Mutating a helical minibinder against polyhydroxyalkanoic acid synthase

The surface this binder covered on Comamonas polyhydroxyalkanoic acid synthase was a greasy helical patch of phenylalanine, leucine and methionine, together with another phenylalanine, a loop serine and a few lysines. All the structures here, and every gain, loss or tie, were computed rather than measured.

The target sequence: MLRPVSQILIERSHTLGLEAARQHARHWAAQATAKFGVQCRYEAGSTQDVLHFDGSGMQGQLQVSAEQLRLEAELGFLAAMFQEKIEAKLHAQFDAMLAS

The 83-residue starting binder: DDEFIERFRREVERAERNNPNPLQLFKEVKRILARFVARIFRDVRRGGGSRRALRRAARLLARIRDIGDPAFDRVDRLRDAQN

Folding the sequences together gives this model.
Amino acid sequence: MLRPVSQILIERSHTLGLEAARQHARHWAAQATAKFGVQCRYEAGSTQDVLHFDGSGMQGQLQVSAEQLRLEAELGFLAAMFQEKIEAKLHAQFDAMLAS
Amino acid sequence: DDEFIERFRREVERAERNNPNPLQLFKEVKRILARFVARIFRDVRRGGGSRRALRRAARLLARIRDIGDPAFDRVDRLRDAQN
């Protein structure tokens, strides 16, 4: 039973527009796959994209729109042991992604 | 308890020496972590789930986390160095 041991929700407003945000999200997904071996599935839409990720004790999705990024993730027990560090790194990654 | 934690630390240090690729290092540290965490919970079950056994397990898990944090930071540094 992997009912959530821990959950992460990160929301960021931005003014990049959908195409730029999409490029950042694809890069983020490629980095996550290369670093941690998670499986990613990118689902493009007309006004919103959804990046699904699963693996390495974490599963969830990143919603990408013209004005917002929204990450929802669920952590298994081993990952949840490091949740504070994981959240801090995710916040920093999104801040860097959205910086000028 | 000190011996258990020292064994975990040595295995993580060995993994860091033997796995220069960040993905391989990440996977190996996770494997080591899972094995040691499983041992902690096995000992809780052998102790009948008593409050004392649970408090000991919590202390061991915190010590394991304290060693694991910098190991996962090293994974990130190795990946950043490759880019």
């Amino acid at each position: 039973m992997l009912r959530p041991v821990s959950q992460i929700l990160i929301e960021r407003s931005h003014t990049l527009g959908l195409e730029a945000a999409r490029q950042h999200a694809r890069h983020w997904a490629a980095q996550a796959t290369a670093k941690f071996g998670v499986q990613c599935r990118y689902e493009a839409g007309s006004t919103q994209d959804v990046l699904h990720f699963d693996g390495s004790g974490m599963q969830g999705q990143l919603q990408v729109s013209a004005e917002q990024l929204r990450l929802e993730a669920e952590l298994g027990f081993l990952a949840a042991m490091f949740q504070e560090k994981i959240e801090a790194k995710l916040h920093a990654q999104f801040d860097a992604m959205l910086a000028s | 308890d000190d011996e258990f934690i020292e064994r975990f630390r040595r295995e993580v240090e060995r993994a860091e020496r033997n796995n220069p690729n960040p993905l391989q290092l990440f996977k190996e540290v996770k494997r080591i972590l899972a094995r040691f965490v499983a041992r902690i919970f096995r000992d809780v079950r052998r102790g009948g789930g008593s409050r004392r056994a649970l408090r000991r397990a919590a202390r061991l898990l915190a010590r394991i986390r304290d060693i694991g944090d910098p190991a996962f930071d090293r994974v990130d540094r190795l990946r950043d160095a490759q880019n």

On the binder's second helix, Leu23 and Phe26 lay against target Phe36, while Leu33, Val37 and Phe41 covered the patch of target Phe77, Leu78, Met81 and Phe82. The third helix met that patch with Leu61, Arg65, Asp69 and Phe72, and its later aspartates paired with target Lys35, Lys85 and Lys89. Each variant was made from the running best, initially this design, and all mutations were in the binder.

With L61F+D69N in place, predicted binding to the target was about the same as for the running best. Phe61 touched target Phe77 and Met81 just as the leucine had, and Asn69 kept target Phe82 while adding Lys85. Elsewhere, binder Lys30 gained a hydrogen bond to target Ser56, but Val37 lost target Met81 and Asp73 lost its salt bridge to target Lys89. These changes may have cancelled out, and the starting design stayed.

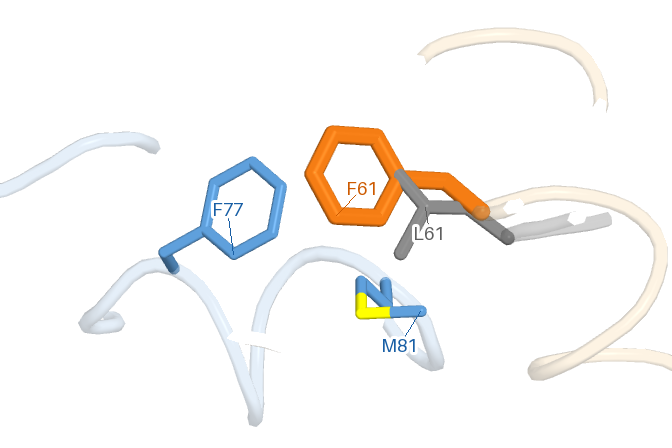
L61F beside target Phe77 and Met81, with the old side chain gray, the new one orange and the target residues blue. In every panel, a dashed line is a polar contact in that particular model; a bond that most other predictions lack is treated as absent in the text.

With L61F+R79Q in place, the binder was predicted to outperform the running best. Arg79, late in the third helix, had rested against target Lys35. Gln79 kept that contact, hydrogen-bonded to the lysine's backbone and reached target Phe36, while position 61 kept its partners. Replacing a positive charge beside a lysine with a neutral amide plausibly helped, although neither mutation was tested alone. Both were carried forward.

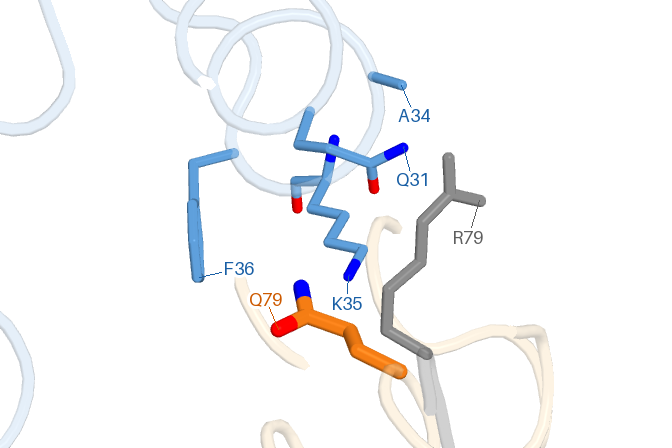
R79Q with target Gln31, Ala34, Lys35 and Phe36.

Honestly, the L33W+F61I mutant looked like a big step backward in the predictions. Binder Leu33 had sat against target Leu78 and Phe82, and Phe61 against target Phe77 and Met81, but the variant had no reliable placement on the target. Tryptophan may have crowded the patch, or the branched isoleucine may have fitted it poorly.

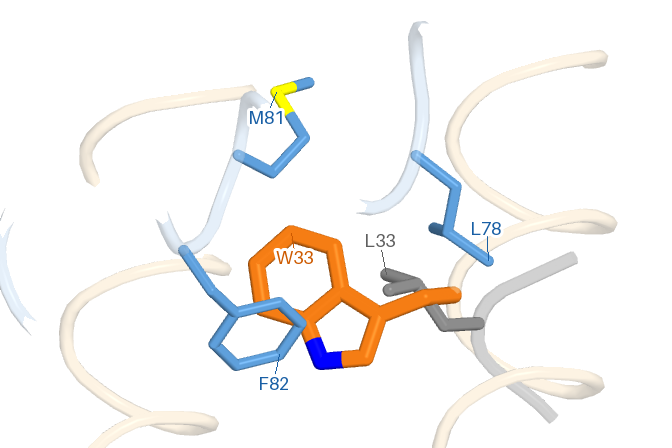
L33W with target Leu78, Met81 and Phe82.

With L23V+Q79D in place, computed binding was far weaker than for the running best, and no trustworthy complex emerged. Both original residues had touched target Phe36, with Gln79 also bonding to the backbone of target Lys35. An aspartate near a lysine sounds attractive, but both replacements were shorter and may have fallen short of those partners.

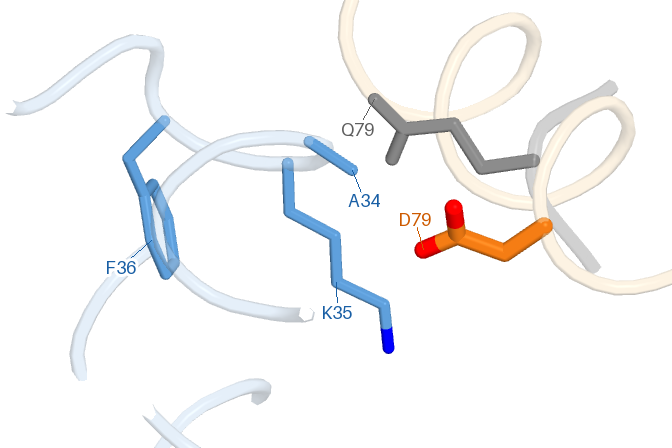
Q79D with target Ala34, Lys35 and Phe36.

With F26H+N83L in place, the binder was predicted to underperform the running best by a wide margin, and its position on the target became uncertain. Phe26 had leaned on target Phe36 and Ser56, whereas the terminal Asn83 only grazed target Gln31 and Lys35. That made the smaller, more polar ring at 26 the likelier culprit, though it was not isolated.

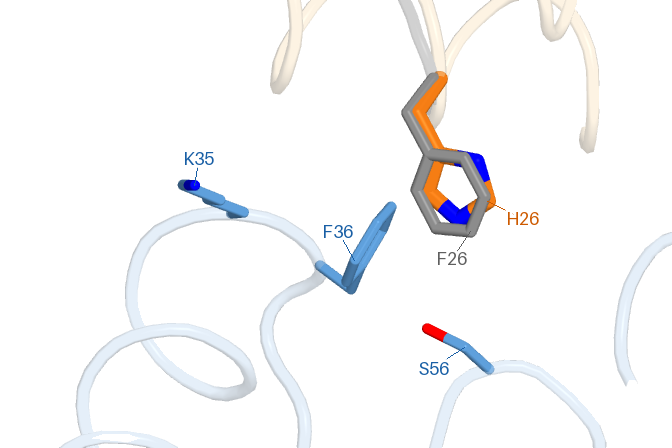
F26H, laid onto the earlier design's pose, with target Lys35, Phe36 and Ser56.

Honestly, the K30Q+Q79I mutant looked like a step backward for predicted binding. In the running best, Lys30 hydrogen-bonded to target Ser56, which Gln30 hardly reached. Ile79 still lay against target Lys35 and Phe36, but its hydrocarbon side chain could not make the backbone hydrogen bond. Binder Val37 also lost target Met81. The two missing hydrogen bonds offered a possible explanation, without showing whether both mattered.

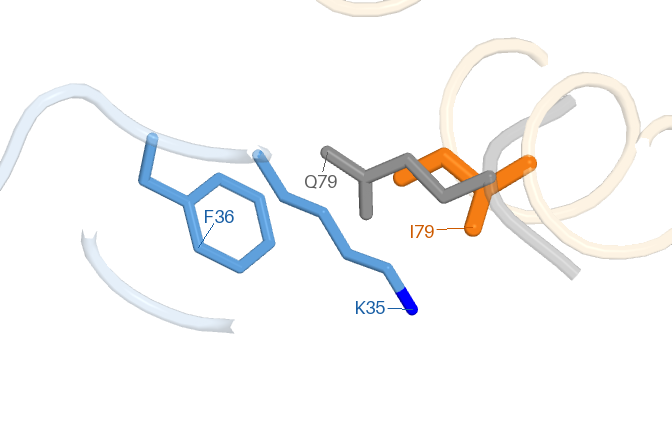
Q79I with target Lys35 and Phe36.

With L23R+K30V in place, modelled binding was about level with the running best, so neither mutation was kept. Arg23 gave up the leucine's contact with target Phe36 and merely brushed Thr33, Ala34, Lys35 and Gly37 there. Val30 lost the bond to target Ser56 and found no consistent partner. The tie suggested that neither old contact was essential.

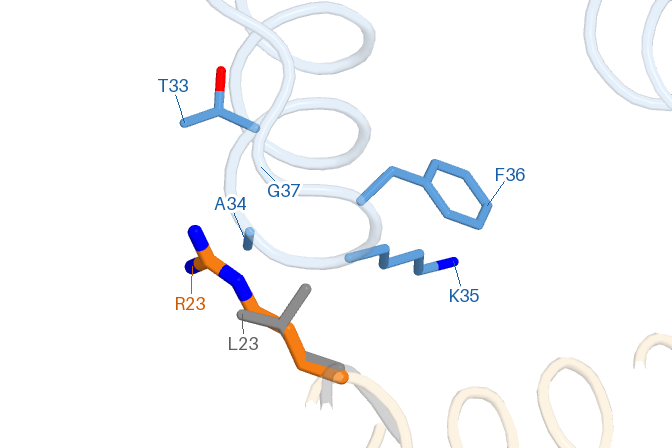
L23R with target Thr33, Ala34, Lys35, Phe36 and Gly37.

With F26I+R65A in place, the binder fell far behind the running best in the predictions and could not be placed with confidence. Phe26 had covered target Phe36 and Ser56, and Arg65 had lain against target Met81 and Phe82. Arginine's long carbon stem can serve as a hydrophobic surface, so alanine probably removed useful packing at the same time as isoleucine removed an aromatic ring.

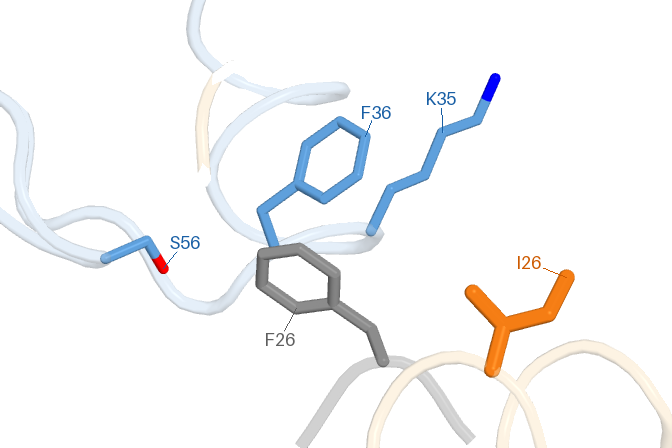
F26I, overlaid on the earlier design's pose, with target Lys35, Phe36 and Ser56.

Honestly, the L33E+V37M mutant looked like a major setback computationally, with no dependable bound arrangement. Between them, binder Leu33 and Val37 had touched target Phe77, Leu78, Met81 and Phe82. Burying glutamate among these would mean stripping water from a charge, and the longer methionine may have added a packing problem.

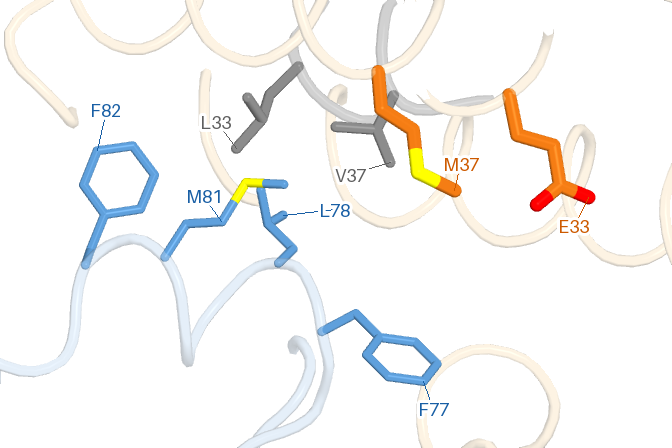
V37M and L33E with target Phe77, Leu78, Met81 and Phe82.

With L23D+F26Y in place, binding was predicted to be weaker than for the running best. Tyr26 stayed on target Phe36 and made a hydrogen bond to target Ser56, while Asp23 lost Phe36 and only skimmed target Ala34 and Lys35. The new bond was not enough, perhaps because an acid suited this spot poorly or because the tyrosine hydroxyl was costly to bury.

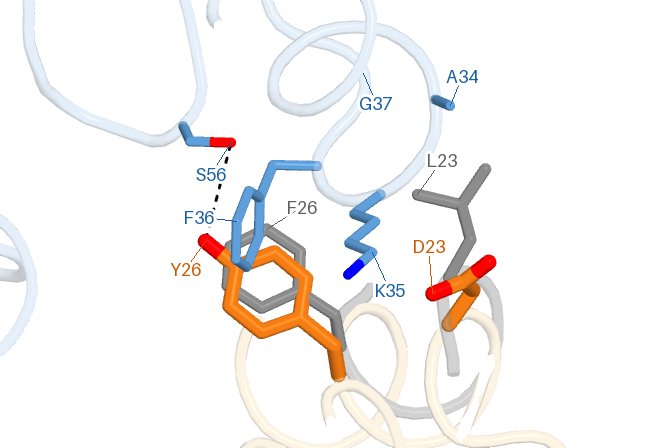
F26Y and L23D with target Ala34, Lys35, Phe36, Gly37 and Ser56.

With V37L+F72M in place, the binder was expected to underperform the running best badly, and the model gave no convincing docking. Val37 had fitted against target Phe77, Leu78 and Met81, and Phe72 against target Phe82. Both replacements were still hydrophobic, which suggested that shape mattered at one or both positions.

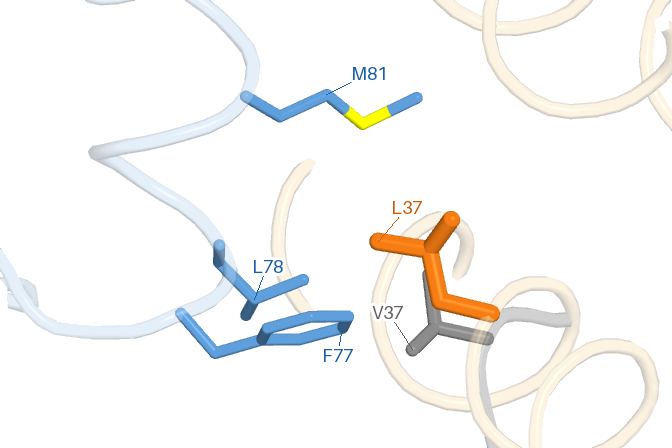
V37L with target Phe77, Leu78 and Met81.

Honestly, the F26Q+R65F mutant looked like a long step backward in the modelling, and its binding mode was unresolved. Glutamine put a polar amide where the ring had met target Phe36 and Ser56. Phenylalanine might seem a natural partner for target Met81 and Phe82, but it presumably either fitted worse than the flexible Arg65 or could not offset the change at 26.

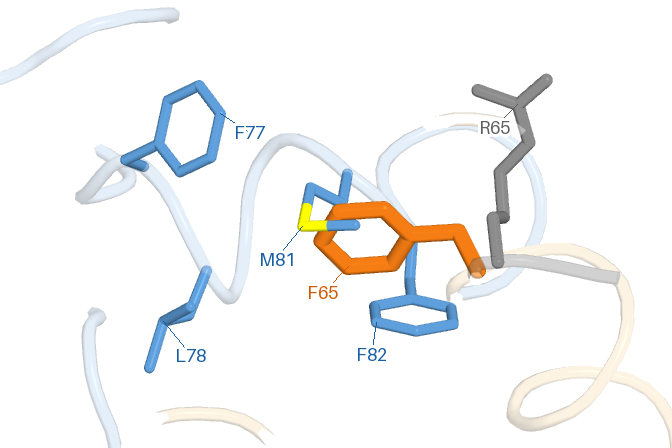
R65F, laid onto the earlier design's pose, with target Phe77, Leu78, Met81 and Phe82.

With V37I+G68Y in place, predicted binding was much weaker than for the running best. Gly68 in the third helix had scarcely met target Phe82, and Tyr68 now pressed on both Met81 and Phe82. However, Ile37 lost target Phe77 and Leu78, binder Ile64 lost Met81, and Asp69 lost Phe82. A new salt bridge from Asp69 to target Lys85 and a hydrogen bond from Asn83 to target Gln31 did not rescue it. The added bulk may have wedged the surfaces apart.

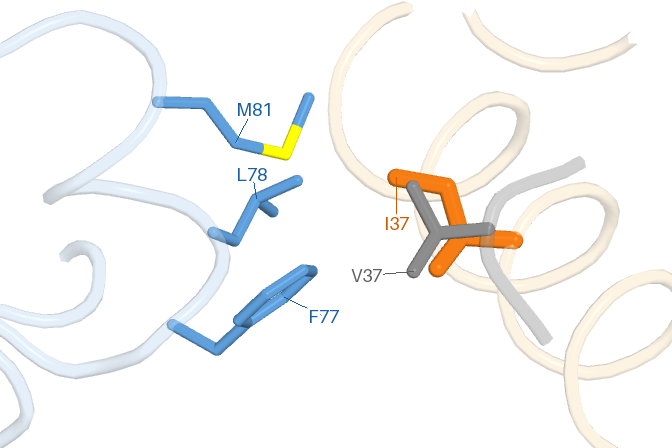
V37I with target Phe77, Leu78 and Met81.

With F26W+K30Y in place, the binder trailed the running best in the predictions. Trp26 retained target Phe36 and Ser56. Tyr30 traded the lysine's hydrogen bond for packing against target Ser56 and Leu78 and a bond to the backbone of target Gly57. Binder Val37 lost target Met81, but the contacts did not clearly explain the decline.

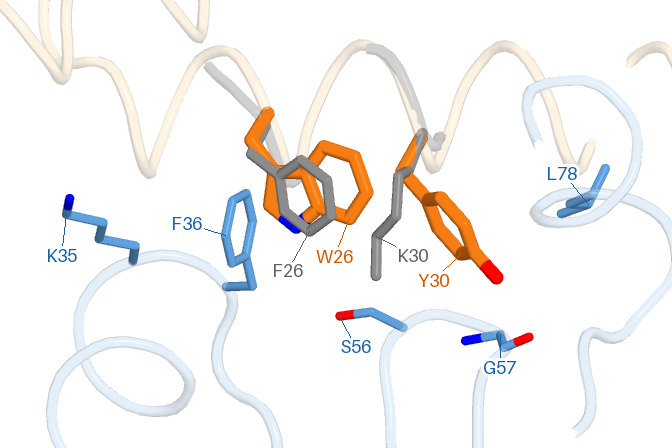
F26W and K30Y with target Lys35, Phe36, Ser56, Gly57 and Leu78.

Honestly, the F26I+D73W mutant looked like a severe loss of predicted binding, with no credible complex to inspect. It removed both the ring that had faced target Phe36 and the acid that had formed a salt bridge with target Lys85. Either loss, or the bulk of tryptophan, could have been responsible.

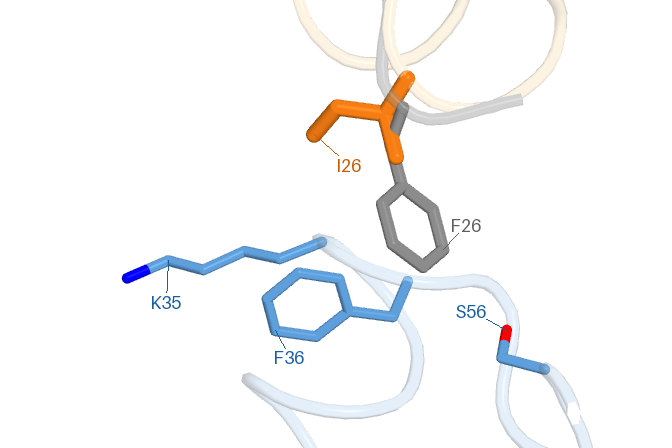
F26I, superimposed on the earlier design's pose, with target Lys35, Phe36 and Ser56.

With K30V+D69N in place, computed binding was stronger than for the running best, and both mutations were carried forward. Val30 gave up the bond to target Ser56 and just grazed target Leu78, while Asn69 touched target Phe82 and Lys85 as the aspartate had. Binder Leu33 lost Leu78 and Val37 lost target Met81, so the contacts did not explain the gain. Shedding two charges near a hydrophobic patch may have made burial easier. Each mutation had earlier appeared in a tie, and neither could take the credit alone.

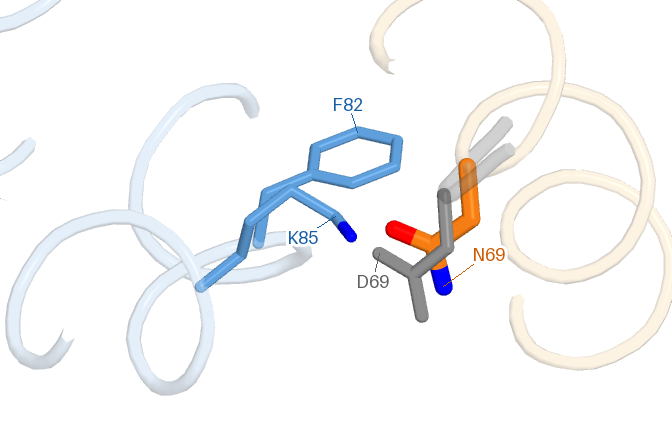
D69N with target Phe82 and Lys85.

With F4L+I64V in place, the binder was predicted to roughly match the running best, which stayed unchanged. Position 4, in the first helix, had no lasting target contact before or after. Val64 still reached target Met81 as the isoleucine had, so the slight trimming seemed to be tolerated.

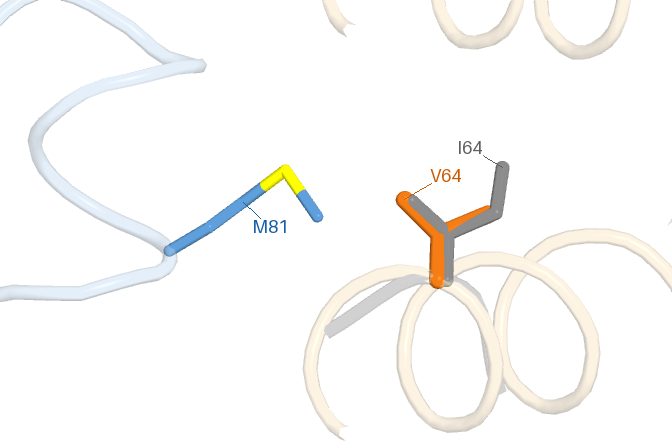
I64V with target Met81.

The best design overall carried K30V+L61F+D69N+R79Q, had a confidently modelled interface and was predicted to bind better than the start.

Its sequence: DDEFIERFRREVERAERNNPNPLQLFKEVVRILARFVARIFRDVRRGGGSRRALRRAARLFARIRDIGNPAFDRVDRLQDAQN

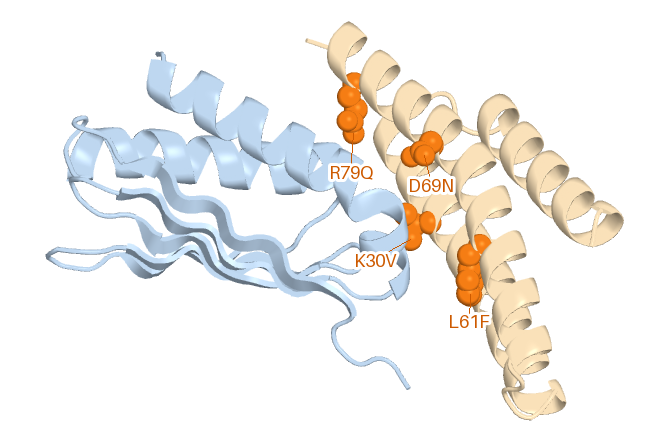
The whole final complex, with the target pale blue, the binder pale orange and the side chains changed by K30V+L61F+D69N+R79Q as orange spheres.

What the predictions favored on this target was closely fitted hydrophobic cover for Phe77, Leu78, Met81 and Phe82. The binder supplied it with modest aliphatic side chains at 33, 37 and 64, phenylalanines at 41, 61 and 72, and the long Arg65. Against target Phe36 they favored phenylalanine at binder position 26, since every variant that replaced it did worse, whereas Leu23 seemed more negotiable.

Around that core, the favored design had a glutamine at 79 bonding to the backbone of target Lys35, uncharged valine and asparagine at 30 and 69, and aspartates at 73 and 76 paired with target Lys85 and Lys89. Because the mutations came in pairs, these individual preferences remained inferences. The predictions argued against charge or a large ring at 33, extra bulk around 37 and 68, aspartate or isoleucine at 79, and giving up Phe26, Arg65, Phe72 or Asp73.